Designing a minibinder for a LysR substrate binding domain

The target is a LysR substrate binding domain-containing protein from Eubacteriales: MNIRKLKVFYATANNLNMTKTAKELYISQPSVTQTIHEIEEELQVKLFDRIGKKLYLTEEGKVFLNYVRRILNLYEEGSEVLKEMASMEKGKITIGASTTIGTYILPEIIREFAEAYEGIEISLIIENSANIEKLILENKIDFAFVEG

The starting design is an 86-residue minibinder: MRVYFKRNPELEELLNKALEIFEESEDSDEDFDLEALLEFLEDNASEIIEEVDDPEEIRTIRRAVPFVRAVLRVLLRRRRRRRRRR

This is the structural model for those sequences.
Amino acid sequence: MNIRKLKVFYATANNLNMTKTAKELYISQPSVTQTIHEIEEELQVKLFDRIGKKLYLTEEGKVFLNYVRRILNLYEEGSEVLKEMASMEKGKITIGASTTIGTYILPEIIREFAEAYEGIEISLIIENSANIEKLILENKIDFAFVEG
Amino acid sequence: MRVYFKRNPELEELLNKALEIFEESEDSDEDFDLEALLEFLEDNASEIIEEVDDPEEIRTIRRAVPFVRAVLRVLLRRRRRRRRRR
């Protein structure tokens, strides 16, 4: 079992179509089918079933999908953390806040965040709540905090 | 407190749920289990991220989640200071 096989399973579970999966992943349809069979043989279960012309997940397939989703996400997260650690990551985030939150709460939080993520430049925009919502819709703020 | 994260409504709902759980715990005399809340947040955020294809959106989500983690840590630390001084 490896990450490549899990990615094939995940795509197949979402597409429910071996040919579509093959096109999406730029591999042959026989390779997709073979990979699914190898996974099922290793686990000693059927993950997919065919009813008529349609492909469906078995109950075991639904269980496995939930775990595969988490595994693939953790794999990507771990890779991104290591890339951030290994390079001087530069970037800018723009954070919006209402006056009370931006003045009395966020400064300590920004200090703590900036110590952990030294390569990220933080811009803080303090406005009333209505203006914050407008700036979010205009894509001038990445995310924001308001009283709520 | 409410978070506005327009790019991904599911993440916005998740982040606000985490803040709500924390804020509602103020009524309890028991010390709050922040690690359980952070595990809930990170597990669910991981599921949301897997369905996102845009690298810029992924990058923004990966900064928003740790930022809210920092928010929760600071707010808990302030709560503990208030309770010890009473």

The site on the target combines a strand running from Phe143 to Val146, a neighboring hydrophobic surface that includes Ile95, Ile109 and Phe113, and an acidic rim at Glu108 and Glu112. The binder pairs its first strand with the target's strand and lays its third helix across the rest. All structures and binding effects here come from computer predictions of the complex, and none is measured. Each step changes the best design so far, called the parent.

1. The binder's Val71, in the third helix, rests against target Ile109 and Phe145. True or false: with alanine in place of Val71, predicted binding is weaker than the parent's? False; it is roughly equal, and valine stays. Ala71 keeps Ile109 but loses Phe145, while binder Ala70 gains contact with target Glu112 and Phe113, which may compensate.

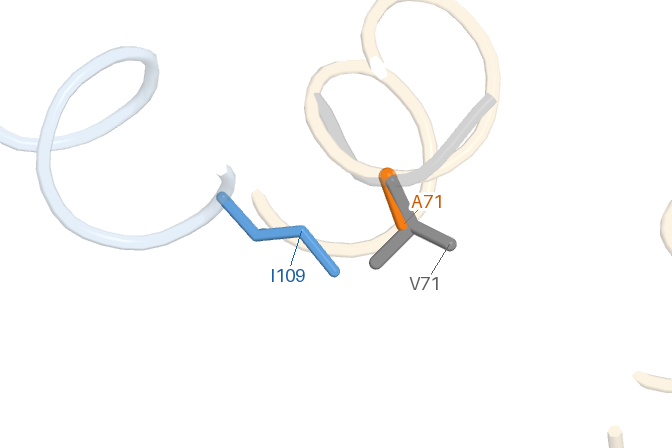
Alanine (orange) in place of Val71 (gray) beside target Ile109 (blue), with the old binder laid onto the new pose. Each close-up shows one of several predicted models, with close polar atoms joined by dashes; only those that persist from model to model count as bonds in the text.

2. Glu50, in the binder's second helix, has no consistent contact with the target. Would arginine in place of Glu50 be expected to raise or lower binding? Neither; it likely leaves binding unchanged and is not kept. Arg50 only grazes target Asn73 and Leu74, probably too lightly for the reversed charge to matter.

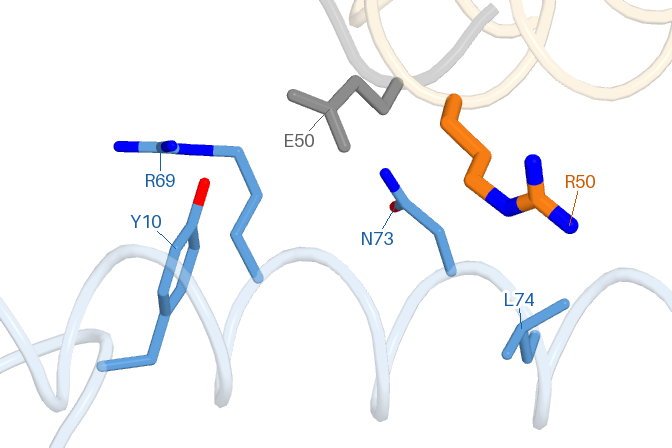
Arginine in place of Glu50, with target Tyr10, Arg69, Asn73 and Leu74.

3. Arg73, in the binder's third helix, just brushes target Glu112. Can you say whether the binder attaches better with proline in place of Arg73? No, it is predicted to attach less well, so arginine stays. Pro73 makes no lasting contact, and binder Arg63 and Arg78 lose their salt bridges to target Glu89 and Glu108. Proline lacks the backbone hydrogen that a helix needs and probably distorts this one.

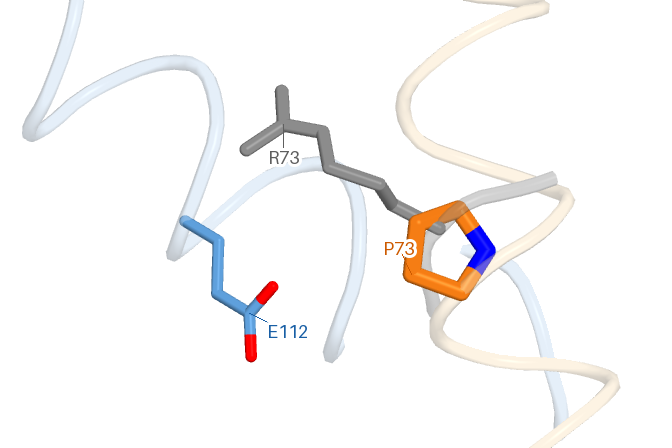
Proline in place of Arg73, with target Glu112.

4. From the same helix, Phe67 nestles among target Ile95, Leu106, Ile109, Ile110, Phe113, Phe143 and Phe145. True or false: alanine in place of Phe67 loosens predicted binding? True, and the parent stands. Ala67 reaches only Phe143. Removing the ring probably leaves a hydrophobic pocket empty, which new contacts from binder Ala70 and Arg73 do not make up for.

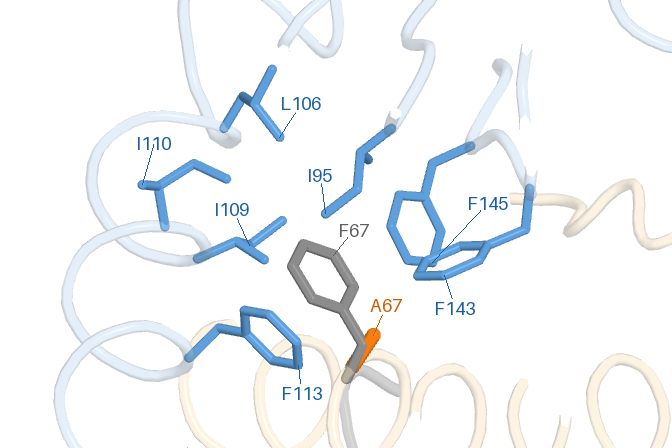
Alanine in place of Phe67, with target Ile95, Leu106, Ile109, Ile110, Phe113, Phe143 and Phe145.

5. Val3, in the binder's first strand, leans on target Phe145. Should isoleucine in place of Val3 raise or lower binding? Neither, by the prediction, so valine remains. Ile3 meets the same ring, and its extra carbon seems to find nothing new to touch.

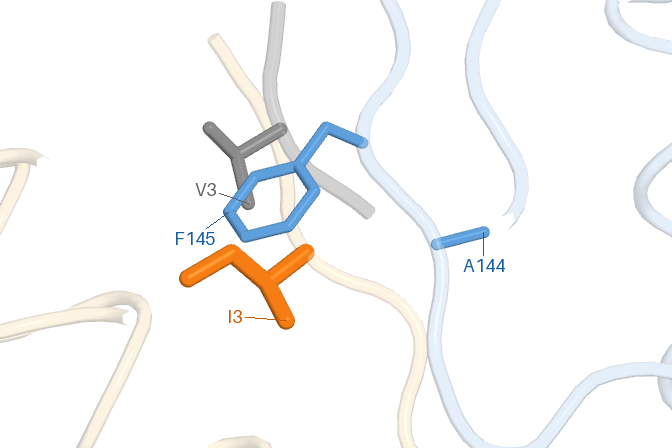
Isoleucine in place of Val3, with target Ala144 and Phe145.

6. Arg81, late in the binder's third helix, makes only glancing contact with target Glu108. Does the binder attach better with asparagine in place of Arg81? No, modelled binding is about as before, and the change is dropped. Asn81 has no stable partner, and binder Arg63 loses its salt bridge to target Glu89, suggesting that neither interaction contributes much.

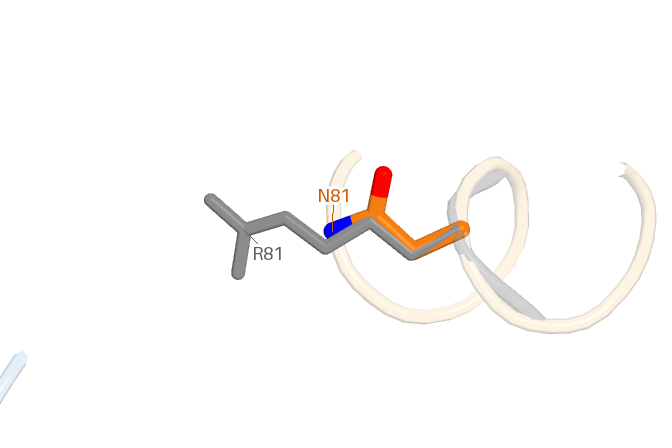
Asparagine in place of Arg81, with the old binder laid onto the new pose and no target residue near enough to draw.

7. The parent's Phe67 still fills the pocket between the target's helix and strands. True or false: valine in place of Phe67 weakens binding? True; predicted binding is far weaker, and phenylalanine stays. Val67 touches target Ile95, Phe113, Phe143 and Phe145 but misses Leu106, Ile109 and Ile110, and the binder shifts position. Valine costs more than the smaller alanine, so size cannot be the whole reason; its branching next to the backbone may also suit the helix poorly.

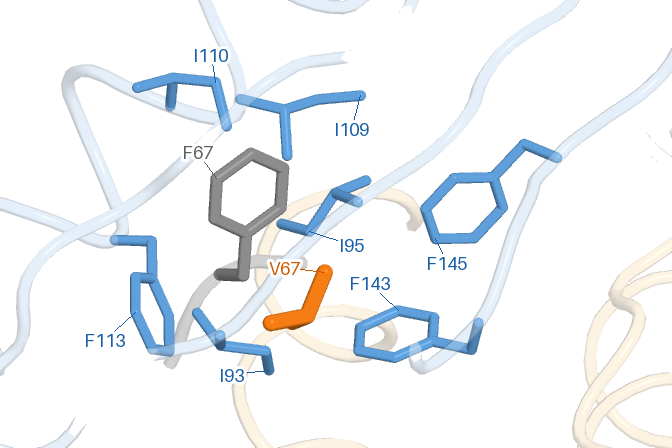
Valine in place of Phe67, with target Ile93, Ile95, Ile109, Ile110, Phe113, Phe143 and Phe145.

8. Arg63, in the binder's third helix, forms a salt bridge with target Glu89 and lies against Ile93 and Ile120. Would asparagine in place of Arg63 raise or lower binding? It lowers computed binding sharply and is discarded. Asn63 retains only Ile93. Since the salt bridge disappears without cost in steps 1 and 6, the likelier cause is the loss of arginine's reach and long nonpolar stem.

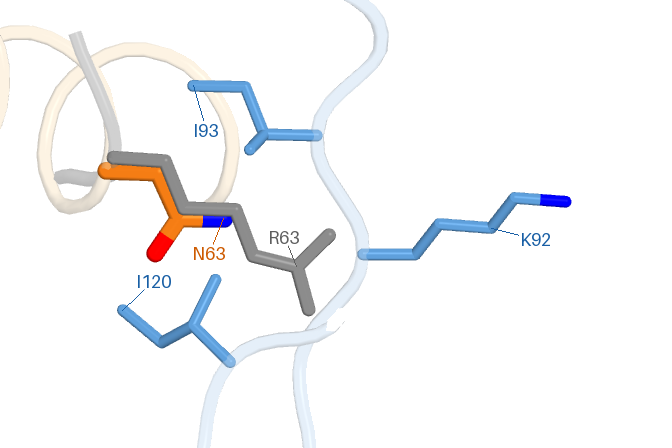
Asparagine in place of Arg63, with target Lys92, Ile93 and Ile120 and the old binder laid onto the new pose.

9. Tyr4, in the binder's strand, touches target Glu133 and Ile136 and shares a backbone hydrogen bond with Ala144. Can you tell whether the binder attaches better with leucine in place of Tyr4? Yes, it is predicted to attach better, and this design becomes the parent. Leu4 keeps the hydrogen bond and Ile136 while trading Glu133 for Val146. A compact, nonpolar side chain probably fits this hydrophobic patch more closely.

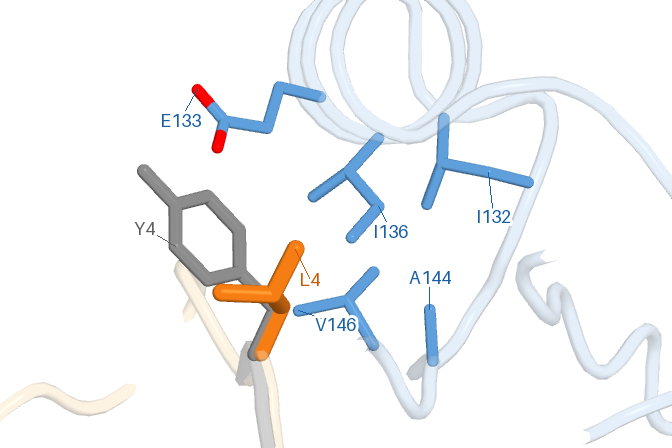
Leucine in place of Tyr4, with target Ile132, Glu133, Ile136, Ala144 and Val146 and the old binder laid onto the new pose.

10. In the Leu4 parent, binder Phe67 occupies the same hydrophobic pocket. True or false: threonine in place of Phe67 makes binding less tight? True, by a large predicted margin, so it is not kept. Thr67 contacts only target Phe113, Phe143 and Phe145. It is short and branched like valine, and its hydroxyl is probably ill suited to these oily surroundings.

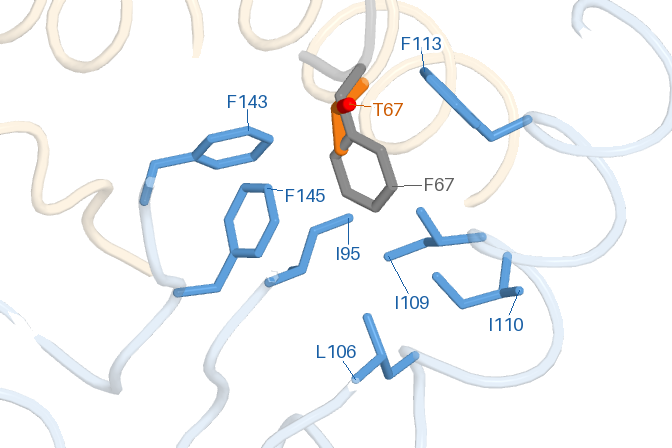
Threonine in place of Phe67, with target Ile95, Leu106, Ile109, Ile110, Phe113, Phe143 and Phe145.

11. Arg62, in the binder's third helix, holds no regular contact with the target in this parent. Is tyrosine in place of Arg62 expected to raise or lower binding? Neither; binding likely stays level, and arginine remains. Tyr62 finds no partner either, which may explain the lack of effect.

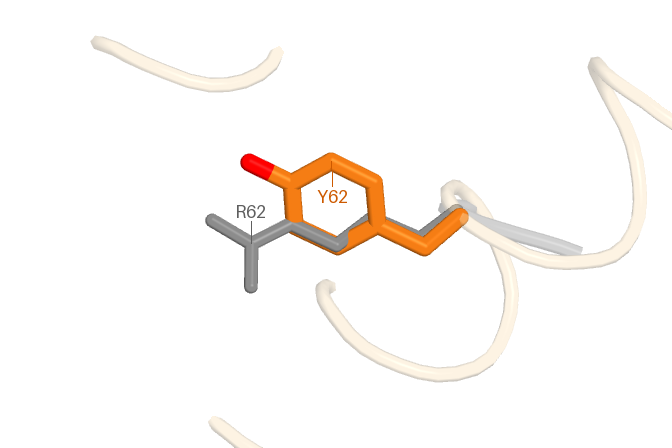
Tyrosine in place of Arg62, with no target residue near enough to draw.

12. Pro66 sits within the binder's third helix, against target Tyr117. Does the binder attach better with alanine in place of Pro66? Yes, predicted binding improves, and Ala66 joins Leu4 in the parent. It keeps Tyr117 and adds target Met88. Nearby, binder Arg59 meets target Ser87, Thr60 meets target Asp142, and Arg62 forms a salt bridge with target Glu80. Removing proline plausibly lets this stretch of helix settle against the target.

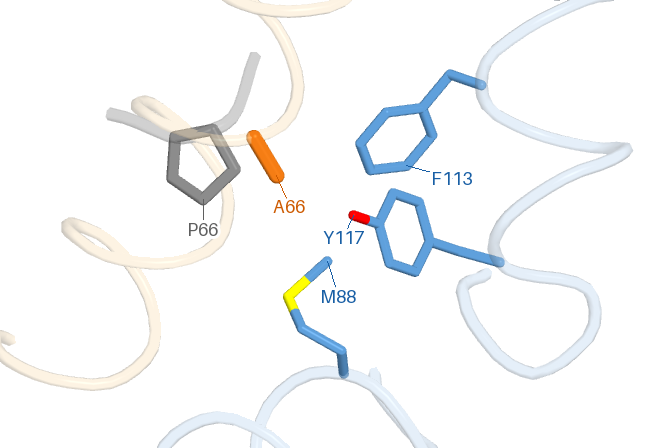
Alanine in place of Pro66, with target Met88, Phe113 and Tyr117.

13. Lys6, in the loop after the binder's strand, touches target Ile136. True or false: arginine in place of Lys6 weakens binding? False; computed binding is roughly equal, and lysine stays. Arg6 keeps Ile136 and adds a salt bridge to target Glu133, perhaps one too exposed to water to be worth much.

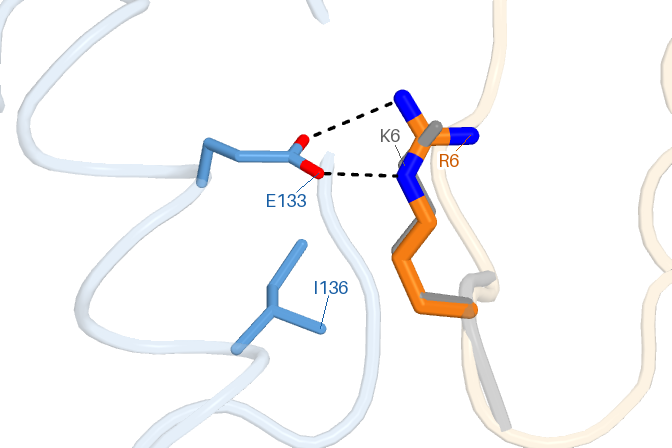
Arginine in place of Lys6, with target Glu133 and Ile136 and the old binder laid onto the new pose.

14. The binder's Arg62 now pairs with target Glu80 and lies along Lys83, Glu84 and Ser87. Would alanine in place of Arg62 raise or lower binding? Neither, according to the prediction, and the parent is retained. Ala62 merely skims target Glu84, Ser87 and Met88. The contacts do not explain why so much can be given up so cheaply.

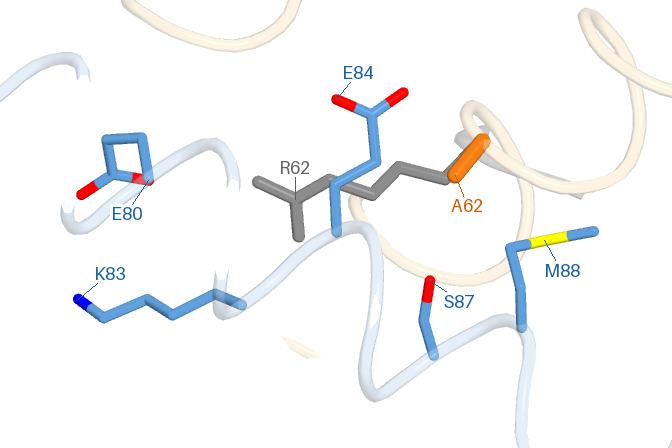
Alanine in place of Arg62, with target Glu80, Lys83, Glu84, Ser87 and Met88.

15. Ala64, in the binder's third helix, sits against target Phe143. Can you say whether the binder attaches better with glutamate in place of Ala64? No, it is expected to attach less well, so alanine stays. Glu64 still touches Phe143 but brings its negative charge near target Asp142. Repulsion is the likely cause, and binder Thr60 and Arg63 also lose contact with target Asp142 and Ile93, respectively.

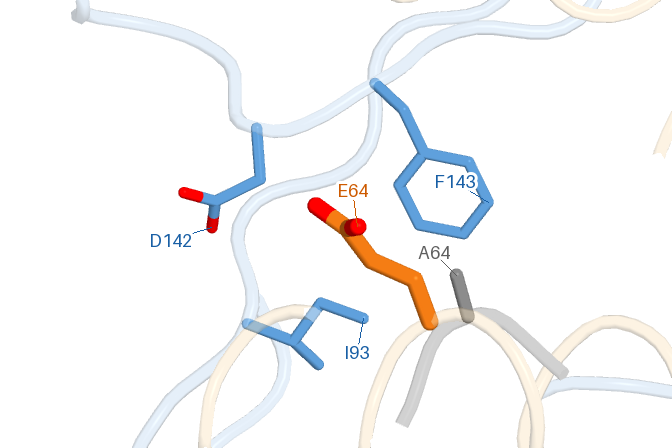
Glutamate in place of Ala64, with target Ile93, Asp142 and Phe143.

16. In this parent, binder Arg73 forms a salt bridge with target Glu112. True or false: serine in place of Arg73 loosens binding? False; predicted binding is about equal, and the change is not adopted. Ser73 scarcely reaches Glu112. The salt bridge thus looks dispensable, which supports a backbone explanation for proline's cost in step 3.

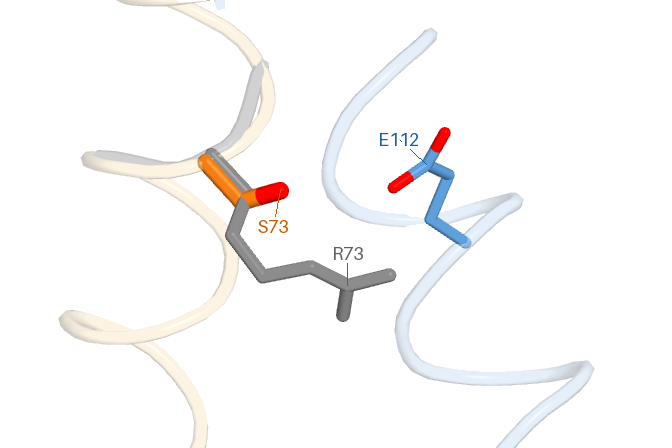
Serine in place of Arg73, with target Glu112.

The best design overall carries leucine in place of Tyr4 and alanine in place of Pro66. It is predicted to bind far better than the starting design, and its interface is modelled with confidence.

Its sequence is: MRVLFKRNPELEELLNKALEIFEESEDSDEDFDLEALLEFLEDNASEIIEEVDDPEEIRTIRRAVAFVRAVLRVLLRRRRRRRRRR

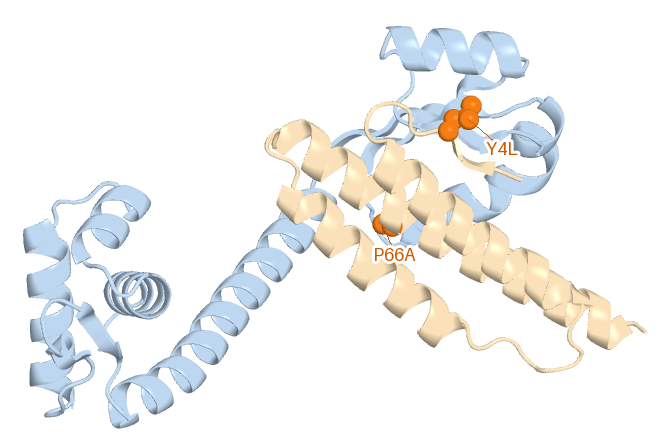
The whole final complex, with the target pale blue, the binder pale orange, and the changed side chains, Leu4 and Ala66, as orange spheres.

The predictions favor a binder whose third helix places a large aromatic side chain, Phe67, in the target's hydrophobic pocket. They also favor a long side chain at binder position 63, where arginine ends up lying against target Met88, Ile93 and Ile120 and hydrogen bonding to the backbone of Ser87 and Lys90. Alanine suits binder positions 64 and 66. On the binder strand, which pairs with target Ala144 and Val146, leucine is preferred to tyrosine at position 4.

Binder positions 3, 6, 50, 62, 71 and 81 tolerate the changes tried, and gaining or losing a peripheral salt bridge often makes little predicted difference. Binder Arg77 and Arg78 face the acidic rim, but their worth is not tested directly. What the predictions disfavor is a small side chain at 67, a short polar one at 63, a negative charge at 64 beside target Asp142, and proline at 66 or 73 in the helix that crosses the site.